Mutations in a minibinder against a Hydrotalea NUDIX domain-containing protein

The target is a NUDIX domain-containing protein from Hydrotalea.

Target sequence: MKPTVYAAGGIVWNENDELLMLLRYGKWDLPKGHLLMNESYEQCALREVKEETGLKTLEITGSAGITHYEYFDNTLHQEAIKEIYWFEMKTITHLDVMPELKEQIEWIHWIQKDEIEKYLYNSYDNVRNILGKYVTKI

Starting binder sequence: MTVNERTAGDHSLRVISSLVGDESEFEIKFLDRGSLIPSARVRLESQSEVPDPIRLLRELVAFAIDDPRSLANLNRLIDALEEIMNAFFRAN

Predicted complex (target, then binder):
């Protein structure tokens, strides 16, 4: 039975209705990280987004859903399932974003809503799943 | 620590270059008063070649930018970025 590792992340919008995405290991991803002891999924999502992006002002505006994927966990030394709780968020400090080095984040980019679909071609499956509802293409 | 800024059209580039131990660290921010503001932080060994993520940046910008004028300006800033990084390597 594969263990489950719990995480939370953010779908972050700025004042121009642009979506924040990260280029991580050559694919577009959303900010996210592992749940720590004694924090809620909301607290985890806010903390991880701020840590990975340098955003200073961030508010949760709602729940966005849950995704799962299998991966090899280097700490547990075995296959695990990552369960990620996603939250919609807003910010206005978009000019100050800077990726955190230790997460292998190469670039941070604000993406116009009508362009999200093209970035999903080079993204992780769970990211495509959670962002599918924002794609308005026929 | 060295700060470099460059402008091309409505776009600008800001690079903060510093030494962290034996490595060079670059905080790279492309600025536009609107959207499409990619940023990165890269850490390299001294005397390193320009890394693959920076060379990949031209492909990513070409993928992301439909306006030919903006694309040309951003490519000029990427050229400047490579020059800034190489100058920093030569000085250190």
């Amino acid at each position: 039975m594969k263990p489950t590792v719990y995480a939370a992340g953010g779908i972050v919008w700025n004042e121009n209705d642009e979506l924040l995405m990260l280029l991580r290991y050559g694919k577009w991803d959303l900010p996210k990280g592992h749940l720590l002891m004694n924090e809620s999924y909301e607290q985890c999502a806010l903390r991880e987004v701020k840590e990975e992006t340098g955003l200073k002002t961030l508010e949760i505006t709602g729940s966005a859903g849950i995704t799962h994927y299998e991966y090899f966990d280097n700490t547990l030394h075995q296959e695990a399932i990552k369960e990620i709780y996603w939250f919609e968020m807003k910010t206005i400090t978009h000019l100050d974003v800077m990726p955190e080095l230790k997460e292998q984040i190469e670039w941070i980019h604000w993406i116009q809503k009508d362009e999200i679909e093209k970035y999903l071609y080079n993204s992780y499956d769970n990211v495509r799943n959670i962002l599918g509802k924002y794609v308005t293409k026929i | 620590m060295t700060v470099n800024e460059r402008t091309a059209g409505d776009h600008s580039l800001r690079v903060i270059s510093s030494l962290v131990g034996d490595e060079s660290e670059f905080e790279i921010k492309f600025l536009d008063r609107g959207s499409l503001i990619p940023s990165a932080r890269v850490r390299l060994e001294s005397q390193s070649e320009v890394p693959d993520p920076i060379r990949l940046l031209r492909e990513l910008v070409a993928f992301a930018i439909d306006d030919p004028r903006s694309l040309a300006n951003l490519n000029r800033l990427i050229d400047a970025l490579e020059e800034i990084m190489n100058a920093f390597f030569r000085a250190n």

All structures and binding outcomes described here are computed predictions, and none has been measured.

1. P38L/A64L ranks higher than the starting design and becomes the template, the running best on which further mutations are made. The start has no reliably modelled binding position, whereas binder Leu38, in strand 4, now rests against target Trp107 and His109, and binder Leu64, in helix 1, meets target Trp28, His109 and Tyr119. Both leucines plausibly suit this aromatic surface, but their contributions cannot be separated.

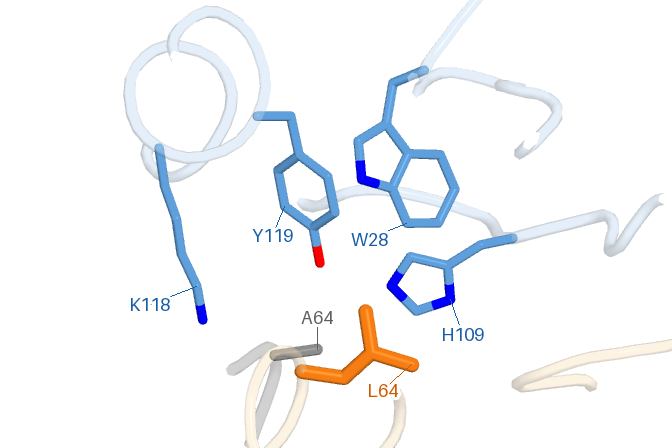
A64L beside target Trp28, His109, Lys118 and Tyr119, with the old side chain gray, the new one orange and target residues blue. Dashes in these pictures mark polar contacts in a single prediction; some don't hold up in repeat predictions, and the text doesn't count them.

2. E27R/L38K ranks far lower than the template. Binder Glu27, in strand 3, lies against target Met98 beforehand, but the variant cannot be placed with confidence. Putting a charge where Leu38 covers target Trp107 is a likely cause, although E27R may contribute.

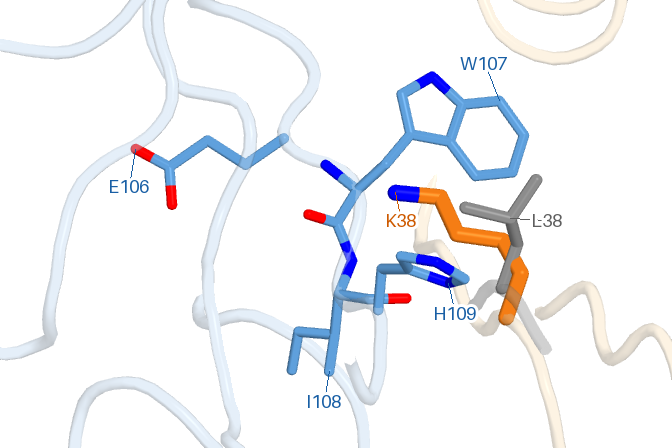
L38K overlaid on the template's pose, with target Glu106, Trp107, Ile108 and His109.

3. With S35K, the design ranks higher. Binder Ser35, in strand 4, has no lasting partner, while the longer, positively charged lysine forms a salt bridge with target Glu18. This pairing appears to outweigh the loosened contact between binder Glu27 and target Met98, and Lys35 joins the template.

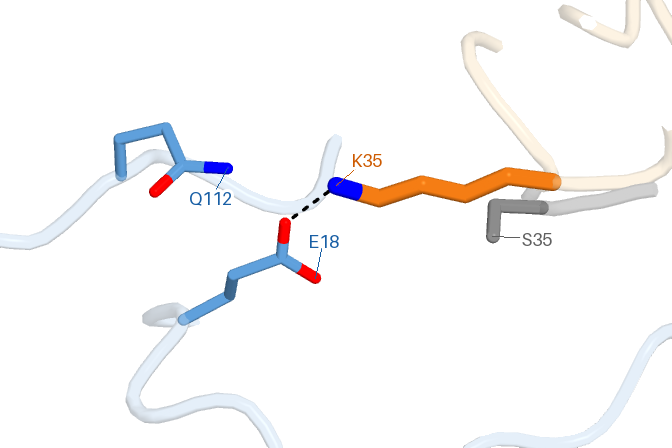
S35K with target Glu18 and Gln112.

4. The pair E27V/L60F ranks far lower. In helix 1, Phe60 keeps the leucine's contacts with target Leu23 and Trp28 but loses Trp107. Val27 settles against target Met98 as binder Lys29 and Ser39 leave it, and Ser39 loses its hydrogen bond to target Val97. A new bond from the binder's Leu64 backbone to target Lys118 apparently does not compensate, and either mutation could be responsible.

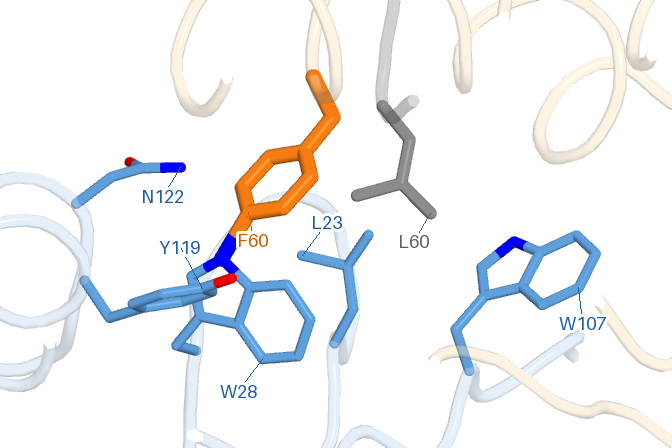
L60F among target Leu23, Trp28, Trp107, Tyr119 and Asn122.

5. R41Y/L64F also ranks far lower, and yields no dependable model of the complex. In the template, binder Arg41 in strand 4 lies along target Met98 and Leu101, and Leu64 sits among target aromatic residues. Rigid rings may fit poorly at one or both sites.

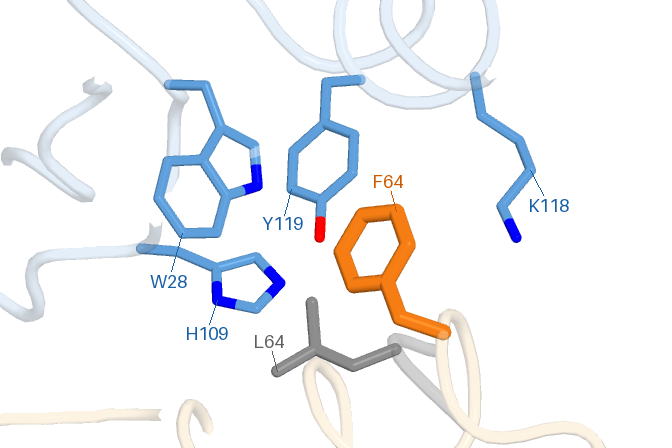
L64F with target Trp28, His109, Lys118 and Tyr119.

6. I37V leaves the ranking about the same and is not adopted. This strand 4 residue hydrogen-bonds to target His109 through its backbone in both forms, which probably explains why shortening the side chain matters little. Binder Glu27 also regains contact with target Met98.

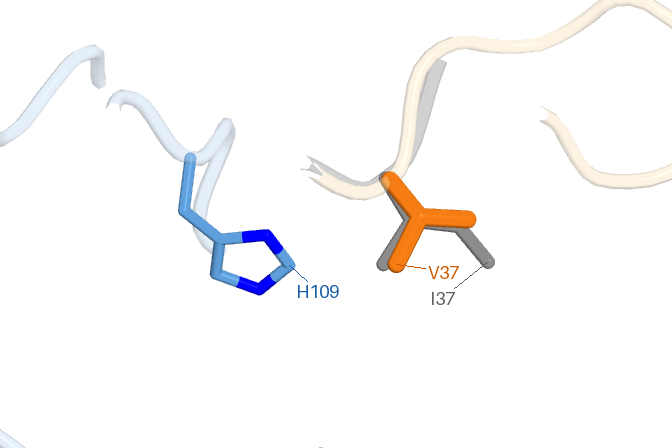
I37V next to target His109.

7. L64D ranks lower. The aspartate trades the leucine's packing for hydrogen bonds to target His109 and Tyr119 and a salt bridge with Lys118. Nearby, binder Leu60 parts from target Leu23 and Trp107, and binder Phe63 from target Trp28, although binder Leu36 gains target Leu95. The polar bonds seem not to repay the lost nonpolar packing and the cost of stripping water from a carboxylate.

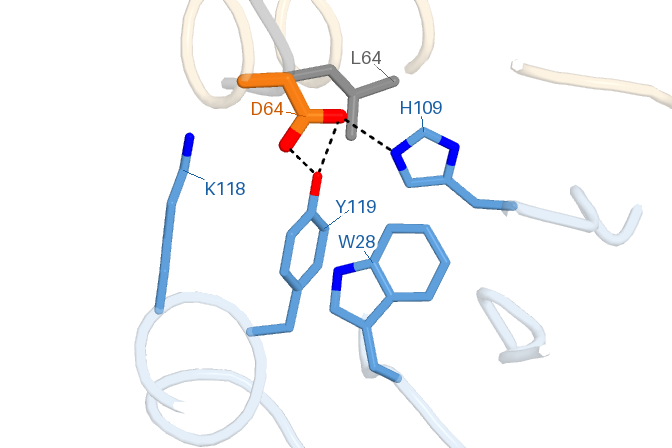
L64D facing target Trp28, His109, Lys118 and Tyr119.

8. The L38I/L57W variant ranks far lower, and its placement on the target is uncertain. Both original leucines, including Leu57 in helix 1, touch target Trp107. Isoleucine's branching near the backbone or tryptophan's bulk could spoil the fit around that ring.

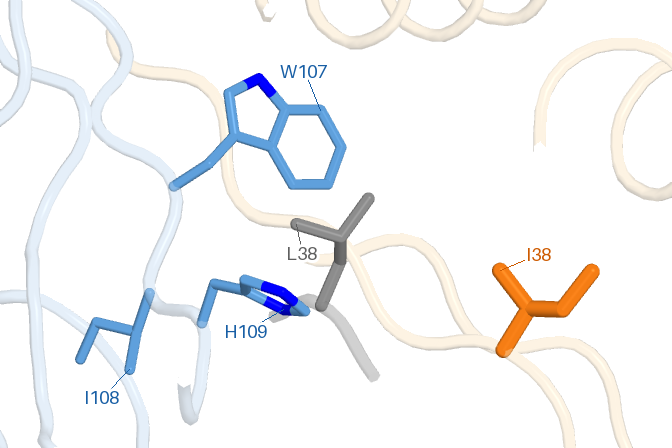
L38I overlaid on the template's pose, with target Trp107, Ile108 and His109.

9. A far lower rank follows E27L/I28L. Leu27 lies against target Met98, but binder residue 28 leaves target Trp107 and only grazes Met98, while binder Phe30 also loses Trp107. Binder Leu36 gains contact with target Leu95, and binder Arg41 a hydrogen bond to the target's Pro99 backbone. The withdrawal of strand 3 from the tryptophan may outweigh these gains, though neither mutation is isolated.

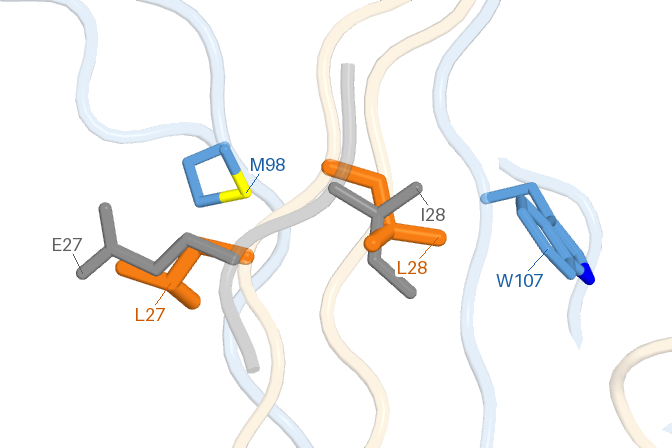
E27L/I28L with target Met98 and Trp107.

10. On its own, I28N ranks far lower. Binder Ile28 normally presses against target Trp107, and with asparagine no convincing binding position emerges. A polar amide is probably a poor substitute against the ring, and it is also less suited to a strand.

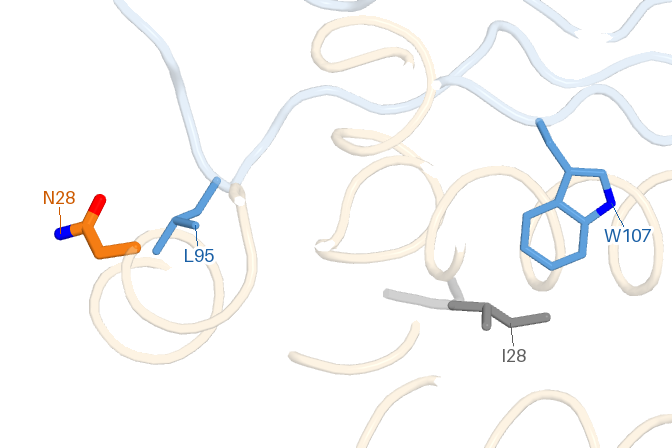
I28N overlaid on the template's pose, with target Leu95 and Trp107.

11. E27I ranks far lower as well. Isoleucine sits against target Met98, which the glutamate only brushes, and binder Arg41 gains target Pro99. As in trial 4, however, binder Lys29 and Ser39 lose Met98, and Ser39 no longer bonds to target Val97. A branched nonpolar residue here may gain its own contact at its neighbours' expense.

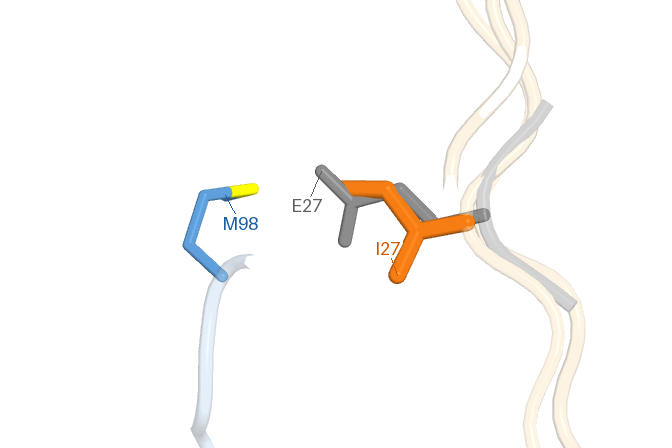
E27I beside target Met98.

12. S39A ranks higher and is carried forward. This strand 4 position gives up a hydrogen bond to the target's Val97 backbone and contact with Met98, instead packing against Val97 while keeping its backbone pairing with target Ile108. Binder Glu27 returns to Met98, and target His94 gains packing from binder Lys35 and a hydrogen bond from the binder's Leu36 backbone. The benefit may come from this wider settling of the strands.

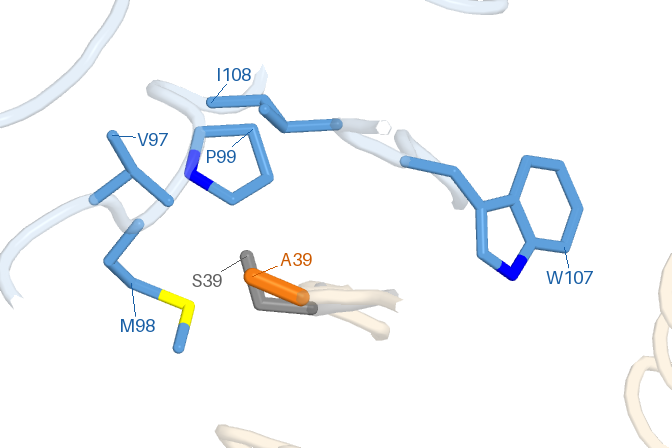
S39A with target Val97, Met98, Pro99, Trp107 and Ile108.

13. Against the new template, L57V/F63I ranks far lower. Val57 still reaches target Trp107. Binder Phe63, however, spans target Trp28, Lys118 and Tyr119 and bonds to Lys118 through its backbone, whereas Ile63 only skims Lys118. Loss of the ring is the likelier explanation, but both new residues are also less favourable in a helix.

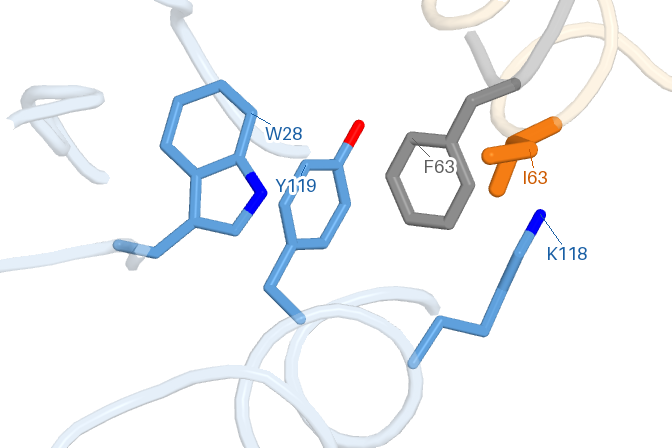
F63I near target Trp28, Lys118 and Tyr119.

14. A40G ranks far higher and enters the template. Binder Ala40, in strand 4, rests on target Trp107, while glycine makes only glancing contact with target Met98, Pro99, Glu106 and Trp107. These contacts do not explain the gain, though removing the methyl group might relieve crowding.

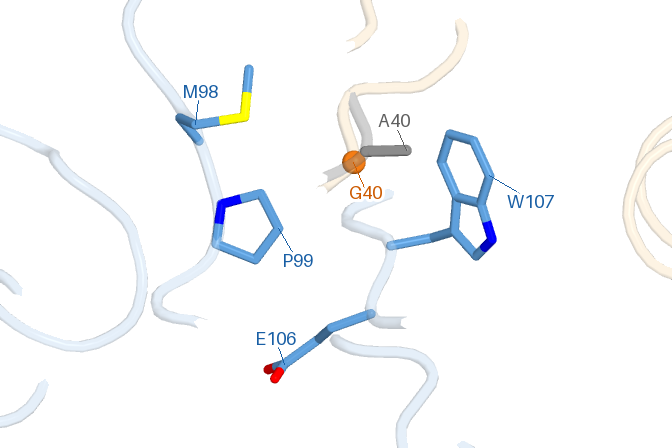
A40G among target Met98, Pro99, Glu106 and Trp107.

15. The reversal A39S ranks about level with the template, so Ala39 stays. Serine restores the hydrogen bond to the target's Val97 backbone and retains the Val97 packing and Ile108 pairing. Binder Leu36 and Pro53 pick up target Leu95 and Ile105, respectively. Alanine's earlier advantage thus seems to depend on context, fading once Gly40 is present.

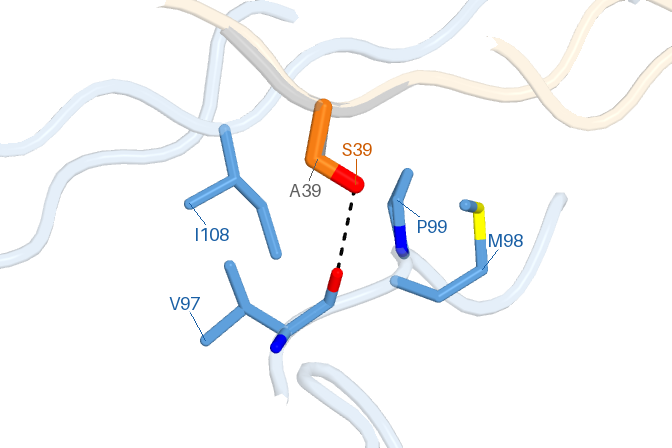
A39S with target Val97, Met98, Pro99 and Ile108.

16. Tested alone, R41Y ranks lower. Tyrosine keeps the backbone pairing with target Glu106, packs broadly along the preceding loop, and hydrogen-bonds to the backbones of target Glu100, Lys102 and Glu103. Yet the arginine's contact with target Met98 and bond to Pro99 disappear, and binder Phe30 leaves target Trp107. These losses, or the removal of positive charge beside an acidic loop, may outweigh the wider contact.

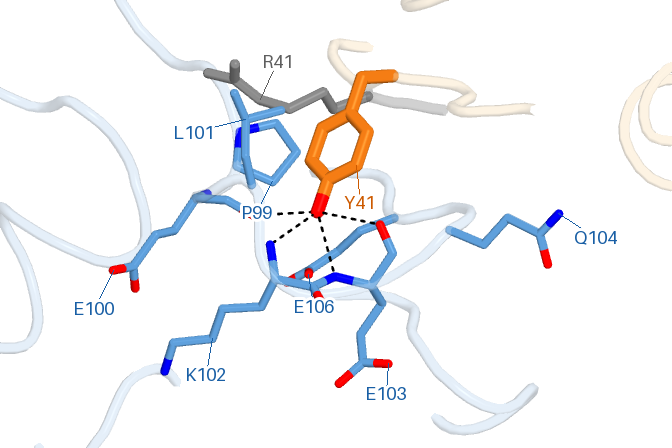
R41Y alongside target Pro99 through Gln104, and Glu106.

17. E27K makes no appreciable difference to the ranking, and the template keeps Glu27. Both side chains lie against target Met98, suggesting that a long, flexible residue with a polar tip serves here with either charge.

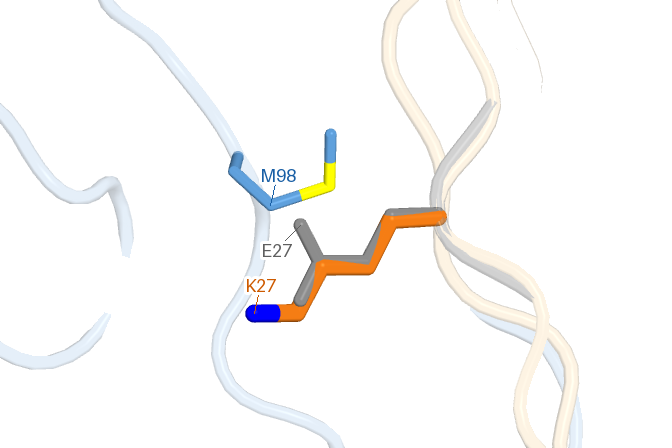
E27K next to target Met98.

The best design is that of trial 14, which carries S35K/P38L/S39A/A40G/A64L, ranks far higher than the start and has a confidently predicted interface.

Final binder sequence: MTVNERTAGDHSLRVISSLVGDESEFEIKFLDRGKLILAGRVRLESQSEVPDPIRLLRELVAFLIDDPRSLANLNRLIDALEEIMNAFFRAN

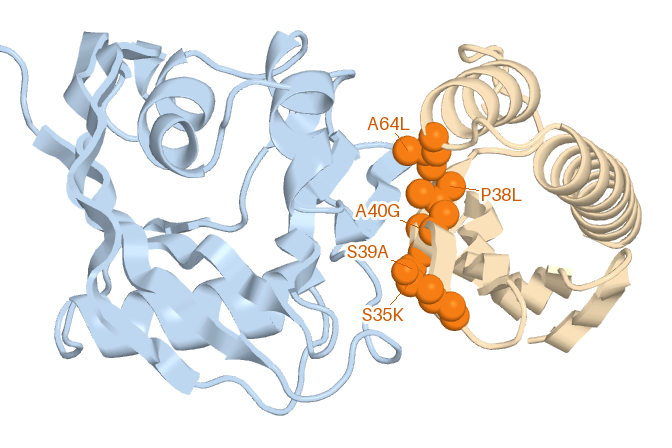
The whole final complex, with the target pale blue, the binder pale orange and side chains that differ from the start as orange spheres.

The predictions favour a binder that covers the target's aromatic surface with closely fitted nonpolar side chains. Binder Ile28, Phe30, Leu38, Leu57 and Leu60 surround target Trp107, while Leu60, Phe63 and Leu64 cover the patch formed by target Leu23, Trp28, His109 and Tyr119. Polar replacements at binder positions 28 and 64 rank lower, as do the variants that reshape this cluster, although the latter all involve paired mutations.

Along strand 4, the favoured design pairs the backbones of binder residues 39, 41 and 43 with target Ile108, Glu106 and Gln104. It has a small residue at 39, glycine at 40, arginine rather than tyrosine at 41, and lysine at 35 to reach target Glu18. At binder position 27, the predictions accept glutamate or lysine but disfavour isoleucine, and possibly other branched nonpolar residues. Extra contacts generally bring no predicted benefit when they displace existing packing around target Trp107 or Met98.